The binder covered a largely nonpolar surface of an SDR family NAD(P)-dependent oxidoreductase from Actinomycetes. Helices and loops of the target came together there, presenting valine, alanine and methionine side chains alongside several aspartates. All structures and effects described here were predicted by computation, and none rests on a binding measurement.

Target sequence: MSKRWFITGGTPGGFGIAYAEVALDAGDRVVLTARRPGELASWADQYGDRVLVVPMDVTDAAQVLQAVRTAEERFGGIDVLVNNAGRGWYGSIEGMSEASIRAMFELNFFAVLSVTRAVLPGMRTRGSGWIVNVSSVAGLLAAVGFGYYSATKYAIEAVTDALRQEVAGQGVSVLAVEPGAFRTNAYAGFADEPVAEAIPEYHDMLEQVRAAFVDMNGVQPGDPHRGARAVIAAMAQDPPPRRLILGNSGYDAVIDALEHNLCDIRSNETLTRSADFPA

Starting minibinder: SAKERRKRIFRIMRRVRRKFRRALKRAEDNGDDDLEDRVNKLAWKFYRLMWIFMMYGYDDDDDDDDGSGFDDEEYEKIINKLLALENADLDDD

Co-folded model of the target and the binder:
Amino acid sequence: MSKRWFITGGTPGGFGIAYAEVALDAGDRVVLTARRPGELASWADQYGDRVLVVPMDVTDAAQVLQAVRTAEERFGGIDVLVNNAGRGWYGSIEGMSEASIRAMFELNFFAVLSVTRAVLPGMRTRGSGWIVNVSSVAGLLAAVGFGYYSATKYAIEAVTDALRQEVAGQGVSVLAVEPGAFRTNAYAGFADEPVAEAIPEYHDMLEQVRAAFVDMNGVQPGDPHRGARAVIAAMAQDPPPRRLILGNSGYDAVIDALEHNLCDIRSNETLTRSADFPA
Amino acid sequence: SAKERRKRIFRIMRRVRRKFRRALKRAEDNGDDDLEDRVNKLAWKFYRLMWIFMMYGYDDDDDDDDGSGFDDEEYEKIINKLLALENADLDDD
């Protein structure tokens, strides 16, 4: 059966395009949102009536509602929501500006809730649908320079887990996707952004993190189309998984982090249990 | 010092990424699938090391060796693995 996709975050060379192309190649129909839809016009022409590129800033609630209405009018509903819009940020916990922190949460977290809340009523009424929330490996671990980015993705993981349980009886399925390093143009826009760190003690560390991040562009091991195909394959499993990590190094890093955390927690079991009233 | 070792690690990582970028461009320009496969396998190892370092390489909060975070041996292990990646044969060929 042809599915109707709504995918946020359409940028040339991005992961959103990869999801769209894989879905379109499978015979599905796609609404792809973009802040500047004209940049995708020649790409969209290749697919004719099966794709619609819609202007939308995910952080603007009125634009979200309008884009969802447009998608529902065009294709009669939405079967698969992919909350893909988001952006990586780096900065120290102490030194990152409040405006940057809040903007990161607006894009990576609150926008996901806004789009989900706009789409979910239709899915629930029809008794069917998929919500795919694109988190990150950084939603399952944290590293120097990415504490706030991880915070936004940890928040997505928590909401996604809760939502999955709440809507399971409504015929709606929910998948968290945690990509590692994927070869997209996601970091091309950061190459010209110098480190904005006012605290001298963190500047060298952040400059090293920035340089690694900028230098990563073009050498990431993950293939976004293989990633999108893996997501579709996971959705087809019975039962489908609750989450899907994408990429070799990301998988290994998450396993390492979880085993480390489990070991830390277990090493203090007696102390932890001592906090209860005596039996 | 731990600060000097971390700076050295970042310098080696930068050289490894540059090497990989040049090799991937050569593979693309020449249609060399074997070279691309070799780079992608090394990139897997590289990015795992990078994650380990980024998660734990700053968690040495003590000038004495108290066993929390990275000690000198762990830094040397990371450095040696990164140098092996830098020295991997991606030329020619």

The binder had 93 residues, so every residue numbered above 100 below belongs to the target. Binder helix 1 followed the target from Q208 to V219, with R14 and R17 forming salt bridges to D215. Helix 2 placed Y47 against M216 and P221, W51 against V137, L141 and A253, and M54 in a backbone hydrogen bond with V144. In the following loop, Y58 rested against V144 and M205. Each candidate carried mutations chosen by a script and was compared with its parent, the best design up to that point.

## Candidate 1: K3S and Y58L

The combination of K3S and Y58L was predicted to be deleterious. K3, in helix 1, had made no persistent contact, whereas Y58 had lain against V144 and M205. The candidate could not be placed reliably on the target, so its new contacts were unknown. Loss of the broad aromatic ring seemed the likelier cause, although the mutations were not separated. The starting design remained the parent.

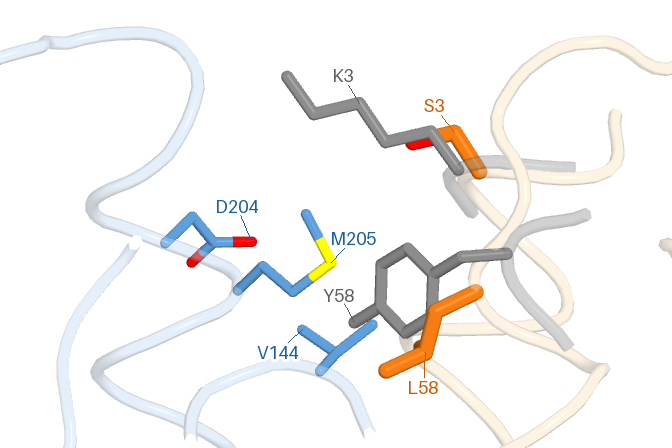
Binder mutations Y58L and K3S with target V144, D204 and M205, showing old side chains in gray, new ones in orange and target residues in blue. These views use one predicted model apiece and draw its polar contacts as dashes; the description keeps to bonds found in a majority of the models.

## Candidate 2: R21K and Y47F

Together, R21K and Y47F were expected to enhance affinity. In helix 1, lysine kept arginine's hydrogen bond to the D215 backbone, though in this model not the one to N217. In helix 2, phenylalanine stayed against M216, Q220 and P221 and exchanged contact with V219 for A181. Removing the hydroxyl may have suited these mostly nonpolar surroundings, but either mutation could have contributed. Both were carried forward in the new parent.

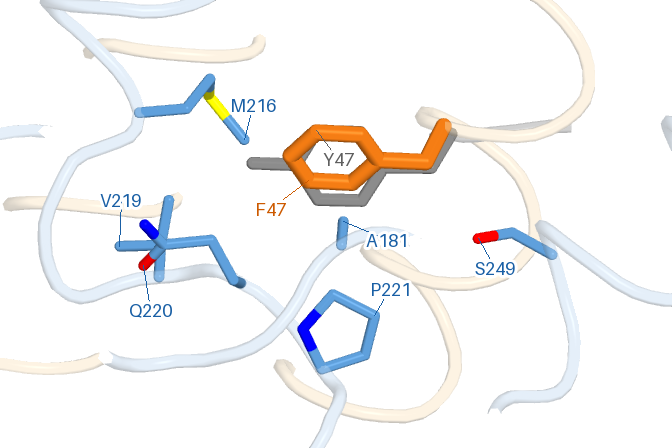
Y47F among target A181, M216, V219, Q220 and P221.

## Candidate 3: M54K and Y58L

M54K with Y58L was predicted to be strongly deleterious. In the parent, M54 had contacted F146, V209 and F213 while its backbone bonded to that of V144, and Y58 had covered V144 and M205. No dependable binding arrangement emerged for the candidate. Burying a lysine charge among hydrophobic groups is costly, and this plausibly compounded the loss of the ring at 58.

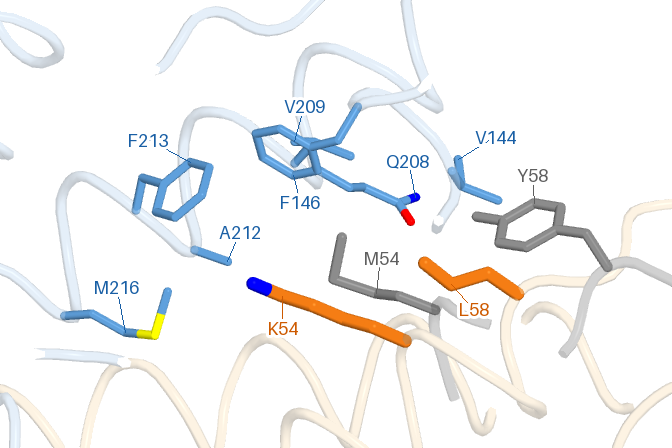
M54K and Y58L near target V144, F146, V209 and F213.

## Candidate 4: R17V and W51Y

R17V and W51Y were expected to enhance affinity greatly. Valine gave up arginine's salt bridge to D215 and hydrogen bond to the A211 backbone, fitting instead against D215, M216 and V219. Tyrosine at 51 retained V137 and A253 but met S249 and G250 in place of L141 and A143.

Elsewhere, F10 reached A212, F20 reached V219 and R14 gained a salt bridge with D215, while M55 lost A257. A compact residue at 17 may have let helix 1 settle more closely, though the gain belonged to the pair. This candidate became the parent, carrying R17V, R21K, Y47F and W51Y.

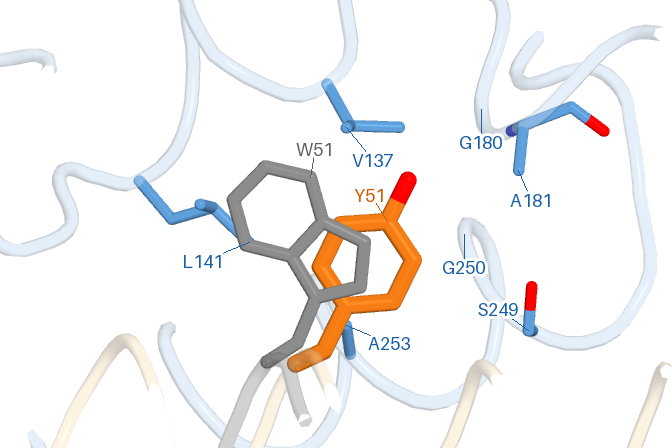
W51Y beside target V137, L141, S249, G250 and A253.

## Candidate 5: V17Y and Y56F

For V17Y with Y56F, the prediction was a large reduction in affinity. Y17 touched the same residues as valine had: D215, M216 and V219. At the end of helix 2, F56 remained against H260 but lacked the hydroxyl that had hydrogen-bonded to it. M55 gained A257, and M54 lost F146. Crowding at 17 or the missing bond might have mattered, but the contacts did not clearly explain so large an effect.

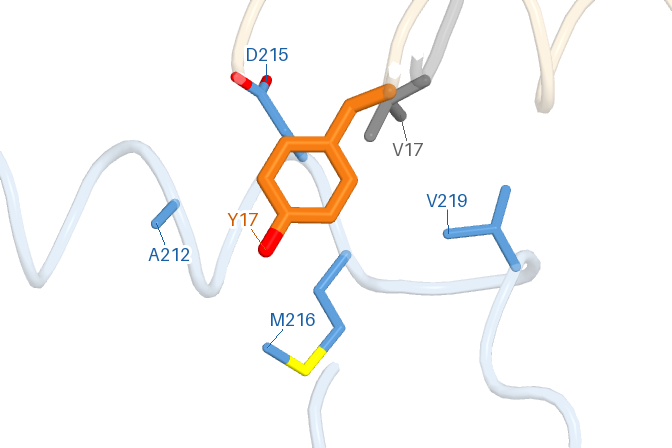
V17Y facing target A212, D215, M216 and V219.

## Candidate 6: Y56W and Y58W

Y56W and Y58W were predicted to be neutral together. W56 lost the hydrogen bond to H260 but spread across D256, A257 and H260, and M55 also reached A257. W58 kept V144 and M205 while losing tyrosine's hydrogen bond to Q208. Either these exposed bonds contributed little or the added surface compensated for them. The parent was retained.

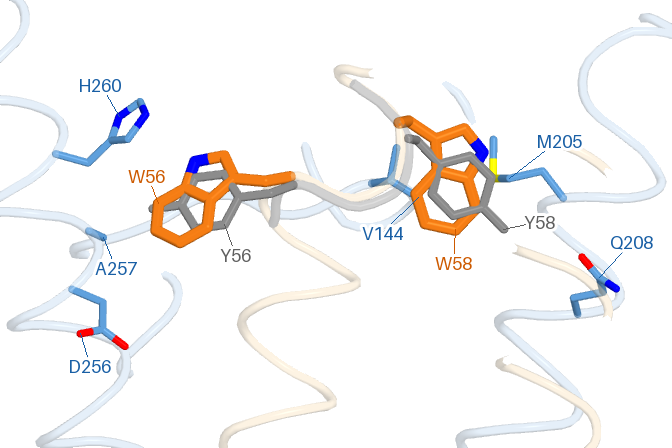
Y56W and Y58W with target V144, M205, Q208, D256, A257 and H260.

## Candidate 7: R14K and M55V

R14K with M55V was expected to leave affinity essentially unchanged. Lysine only grazed D215, where arginine had formed a salt bridge. In helix 2, V55 preserved methionine's contact with L141 and added A143. Surface salt bridges compete with water and often yield little net gain, which may explain this tolerance. Neither mutation was adopted.

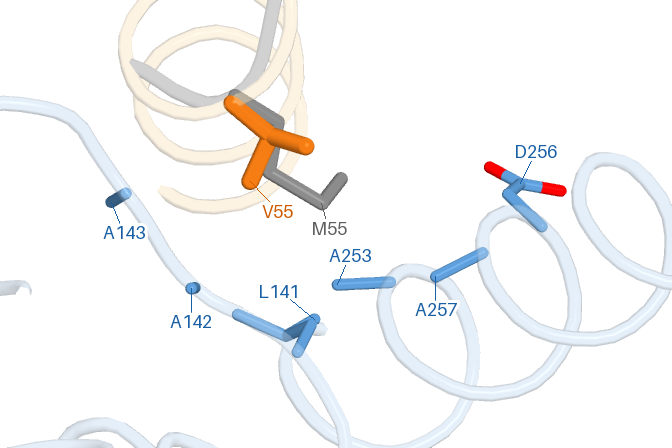
M55V next to target L141, A142, A143 and A257.

## Candidate 8: R14H and Y51W

Pairing R14H with the reversion Y51W gave a neutral prediction, and the parent stood. Histidine replaced the salt bridge to D215 with a hydrogen bond. Tryptophan kept V137 and A253 and traded S249 and G250 for L141, while M55 regained A257. Either aromatic residue therefore appeared acceptable at 51. This hinted that R17V had mattered more in candidate 4, although R14H prevented a clean comparison.

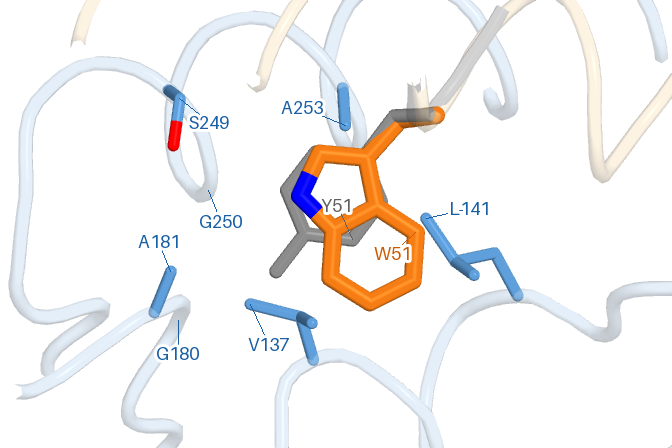
Y51W among target V137, L141, S249, G250 and A253.

## Candidate 9: F10L and M54F

The joint effect of F10L and M54F was predicted to be neutral. In helix 1, L10 held Q208 but no longer reached A212. F54 preserved the backbone hydrogen bond to V144 and contacts with V144 and V209, exchanging F146 for A212. Position 54 thus seemed able to accept another large hydrophobic side chain. The parent was unchanged.

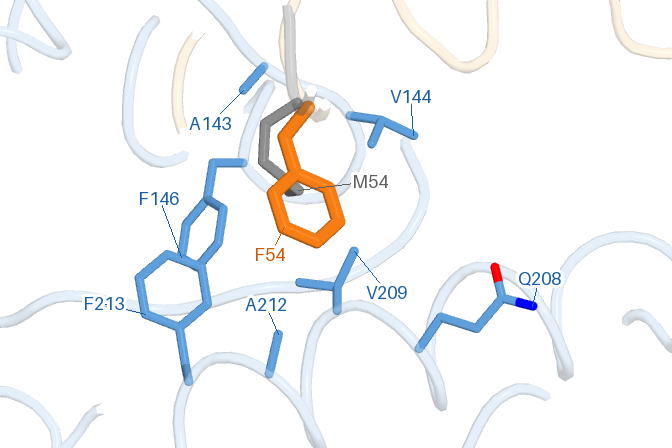
M54F near target V144, F146, V209 and A212.

## Candidate 10: K3E and F20W

K3E and F20W were expected to reduce affinity. K3 had brushed D204, whereas glutamate made no lasting contact. Further along helix 1, F20 had rested against V219, but the larger tryptophan scarcely reached it. W44 also lost its hydrogen bond to D252. A poorer fit at 20 and repulsion between E3 and D204 were both plausible causes.

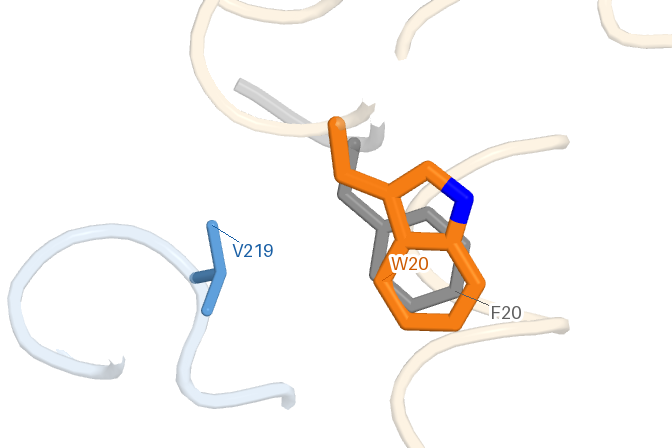
F20W beside target V219.

## Candidate 11: K21L and Y58M

The candidate bearing K21L and Y58M was predicted to have reduced affinity. Leucine lay against G218 and V219 but could not reproduce lysine's hydrogen bonds to the backbone of D215 and N217. M58 kept V144 and M205 without bonding to Q208. Nearby, M54 lost its backbone hydrogen bond and its contacts with V144 and F146. A ring at 58 may have helped seat that end of helix 2, although the lost bonds at 21 offered another explanation.

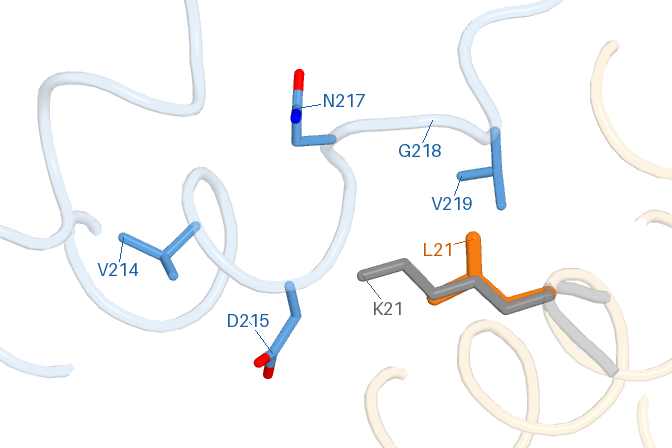
K21L alongside target D215, N217, G218 and V219.

## Candidate 12: F10E and F20H

F10E combined with F20H was predicted to be highly deleterious. E10 retained Q208 but lost A212, and H20 made only marginal contact with V219. R14 switched from D215 to Q208 as R18 took over the salt bridge, and M54 moved from V144 and V209 to A143. Replacing both phenylalanines with polar residues probably weakened the hydrophobic face of helix 1, with consequences reaching helix 2.

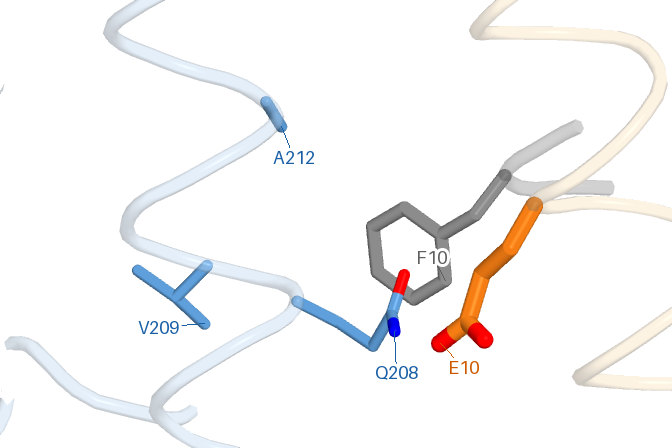
F10E facing target Q208, V209 and A212.

## Candidate 13: M55V and Y58W

With M55V and Y58W, no appreciable change in affinity was expected. V55 touched A143 instead of L141, and M54 lost F146. W58 again covered V144 and M205 without the hydrogen bond to Q208. As in candidate 6, aromatic surface at 58 appeared more important than the hydroxyl. The mutations were not carried forward.

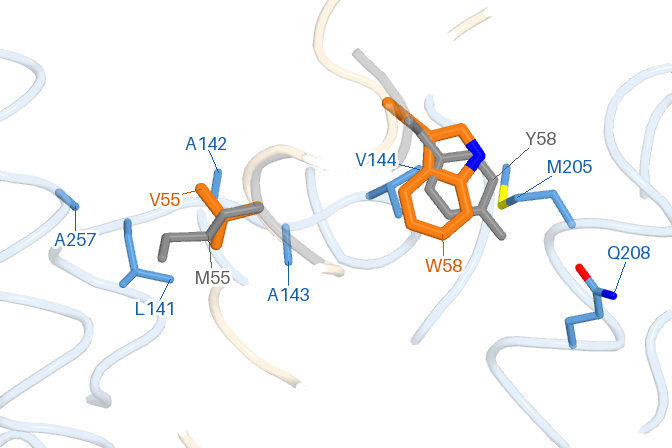
M55V and Y58W with target L141, A143, V144, M205 and Q208.

## Candidate 14: F20Y and F47L

F20Y and F47L were predicted to be deleterious in combination. Tyrosine kept only a glancing contact with V219. L47 retained A181, M216 and P221 but fell short of V219 and Q220. Among other shifts, F10 lost A212 and M50 moved from M216 to A212. Leucine may have filled its site less completely than phenylalanine, though the looser contact at 20 could also have counted.

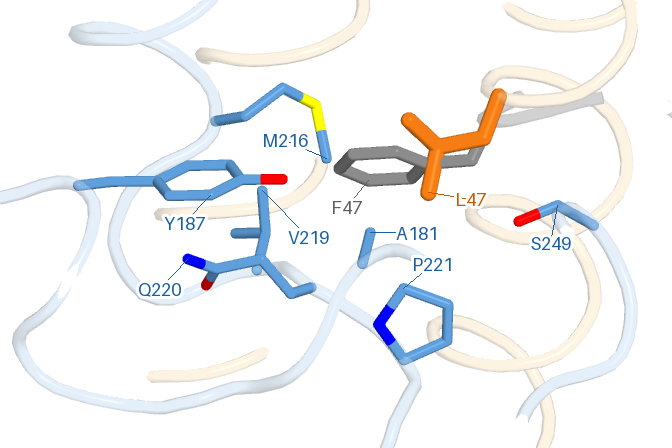
F47L among target A181, M216, V219, Q220 and P221.

## Candidate 15: L24K and F47E

L24K together with F47E was expected to reduce affinity sharply. In helix 1, K24 kept leucine's contact with V219 but brought its positive charge close to R183. E47 touched A181 and S249, abandoning M216, V219, Q220 and P221, and M50 also lost M216. Charge repulsion and a carboxylate in a nonpolar site were both likely penalties.

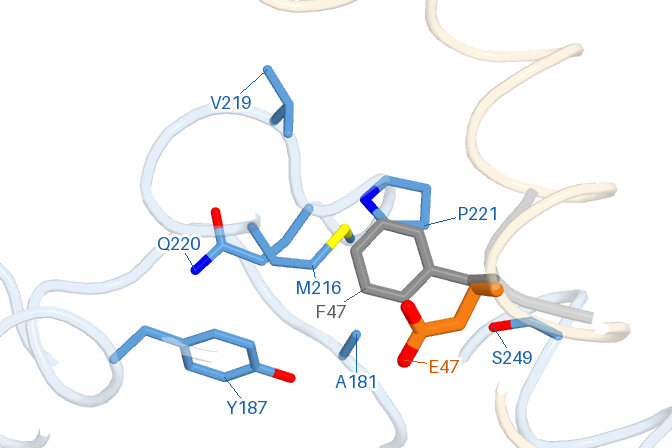
F47E with target A181, M216, V219, P221 and S249.

## Candidate 16: N40S and Y51R

N40S with Y51R was predicted to be deleterious. In helix 2, the shorter serine lost asparagine's hydrogen bond to R183 and merely skimmed P221. R51 kept only A253 of the residues that tyrosine had contacted, while M50 lost M216 and M54 lost F146. The cost could have come from the missing bond, from replacing a ring with a flexible charged chain beside V137, or from both.

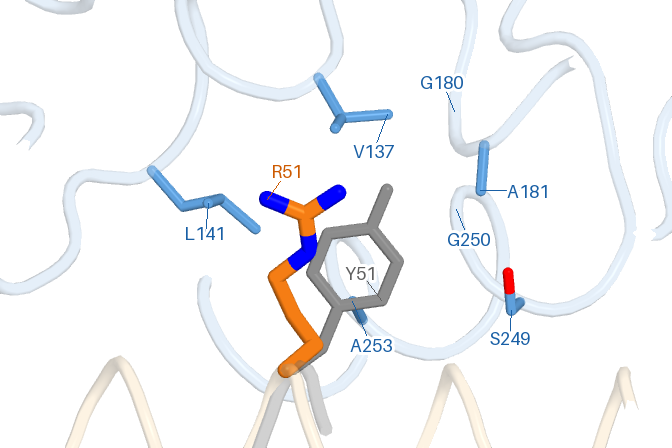
Y51R near target V137, S249, G250 and A253.

## The final design

Candidate 4 was the best design overall. With R17V, R21K, Y47F and W51Y, it had a confidently modelled interface and was expected to bind far better than the starting design.

Final sequence: SAKERRKRIFRIMRRVVRKFKRALKRAEDNGDDDLEDRVNKLAWKFFRLMYIFMMYGYDDDDDDDDGSGFDDEEYEKIINKLLALENADLDDD

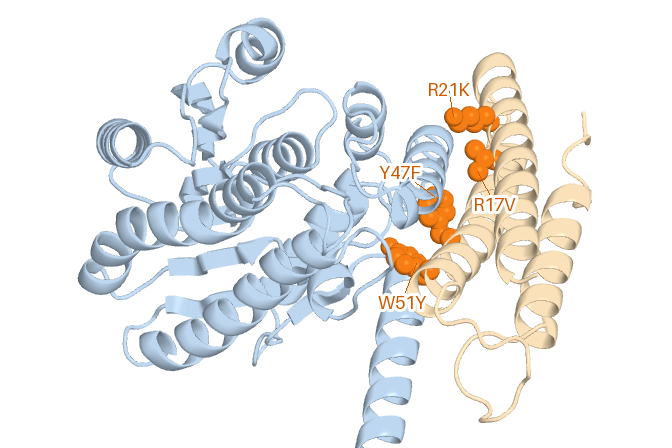
The whole final complex, with the target in pale blue, the binder in pale orange and side chains that differ from the start as orange spheres.

## What the predictions favored

Because mutations came in pairs, preferences at single positions remained inferences. On binder helix 1, the predictions favored a nonpolar face along target A212, M216 and V219: phenylalanine or leucine at 10, compact valine at 17, phenylalanine at 20 and leucine at 24. Lysine at 21 supplied hydrogen bonds to the target backbone, whereas the salt bridge from 14 appeared dispensable.

On helix 2 and the following loop, they favored phenylalanine at 47 against A181, M216 and P221, tyrosine or tryptophan at 51 and 58, and methionine or phenylalanine at 54 with its backbone bonded to V144. N40, W44 and R48 provided polar contacts to R183 and D252, while 55 accepted valine and 56 accepted tryptophan.

The changes to avoid, by these predictions, were charged residues at 10, 24, 47, 51 or 54, a bulky ring at 17, larger or more polar rings at 20, a nonpolar side chain at 21, and loss of the aromatic ring at 47 or 58.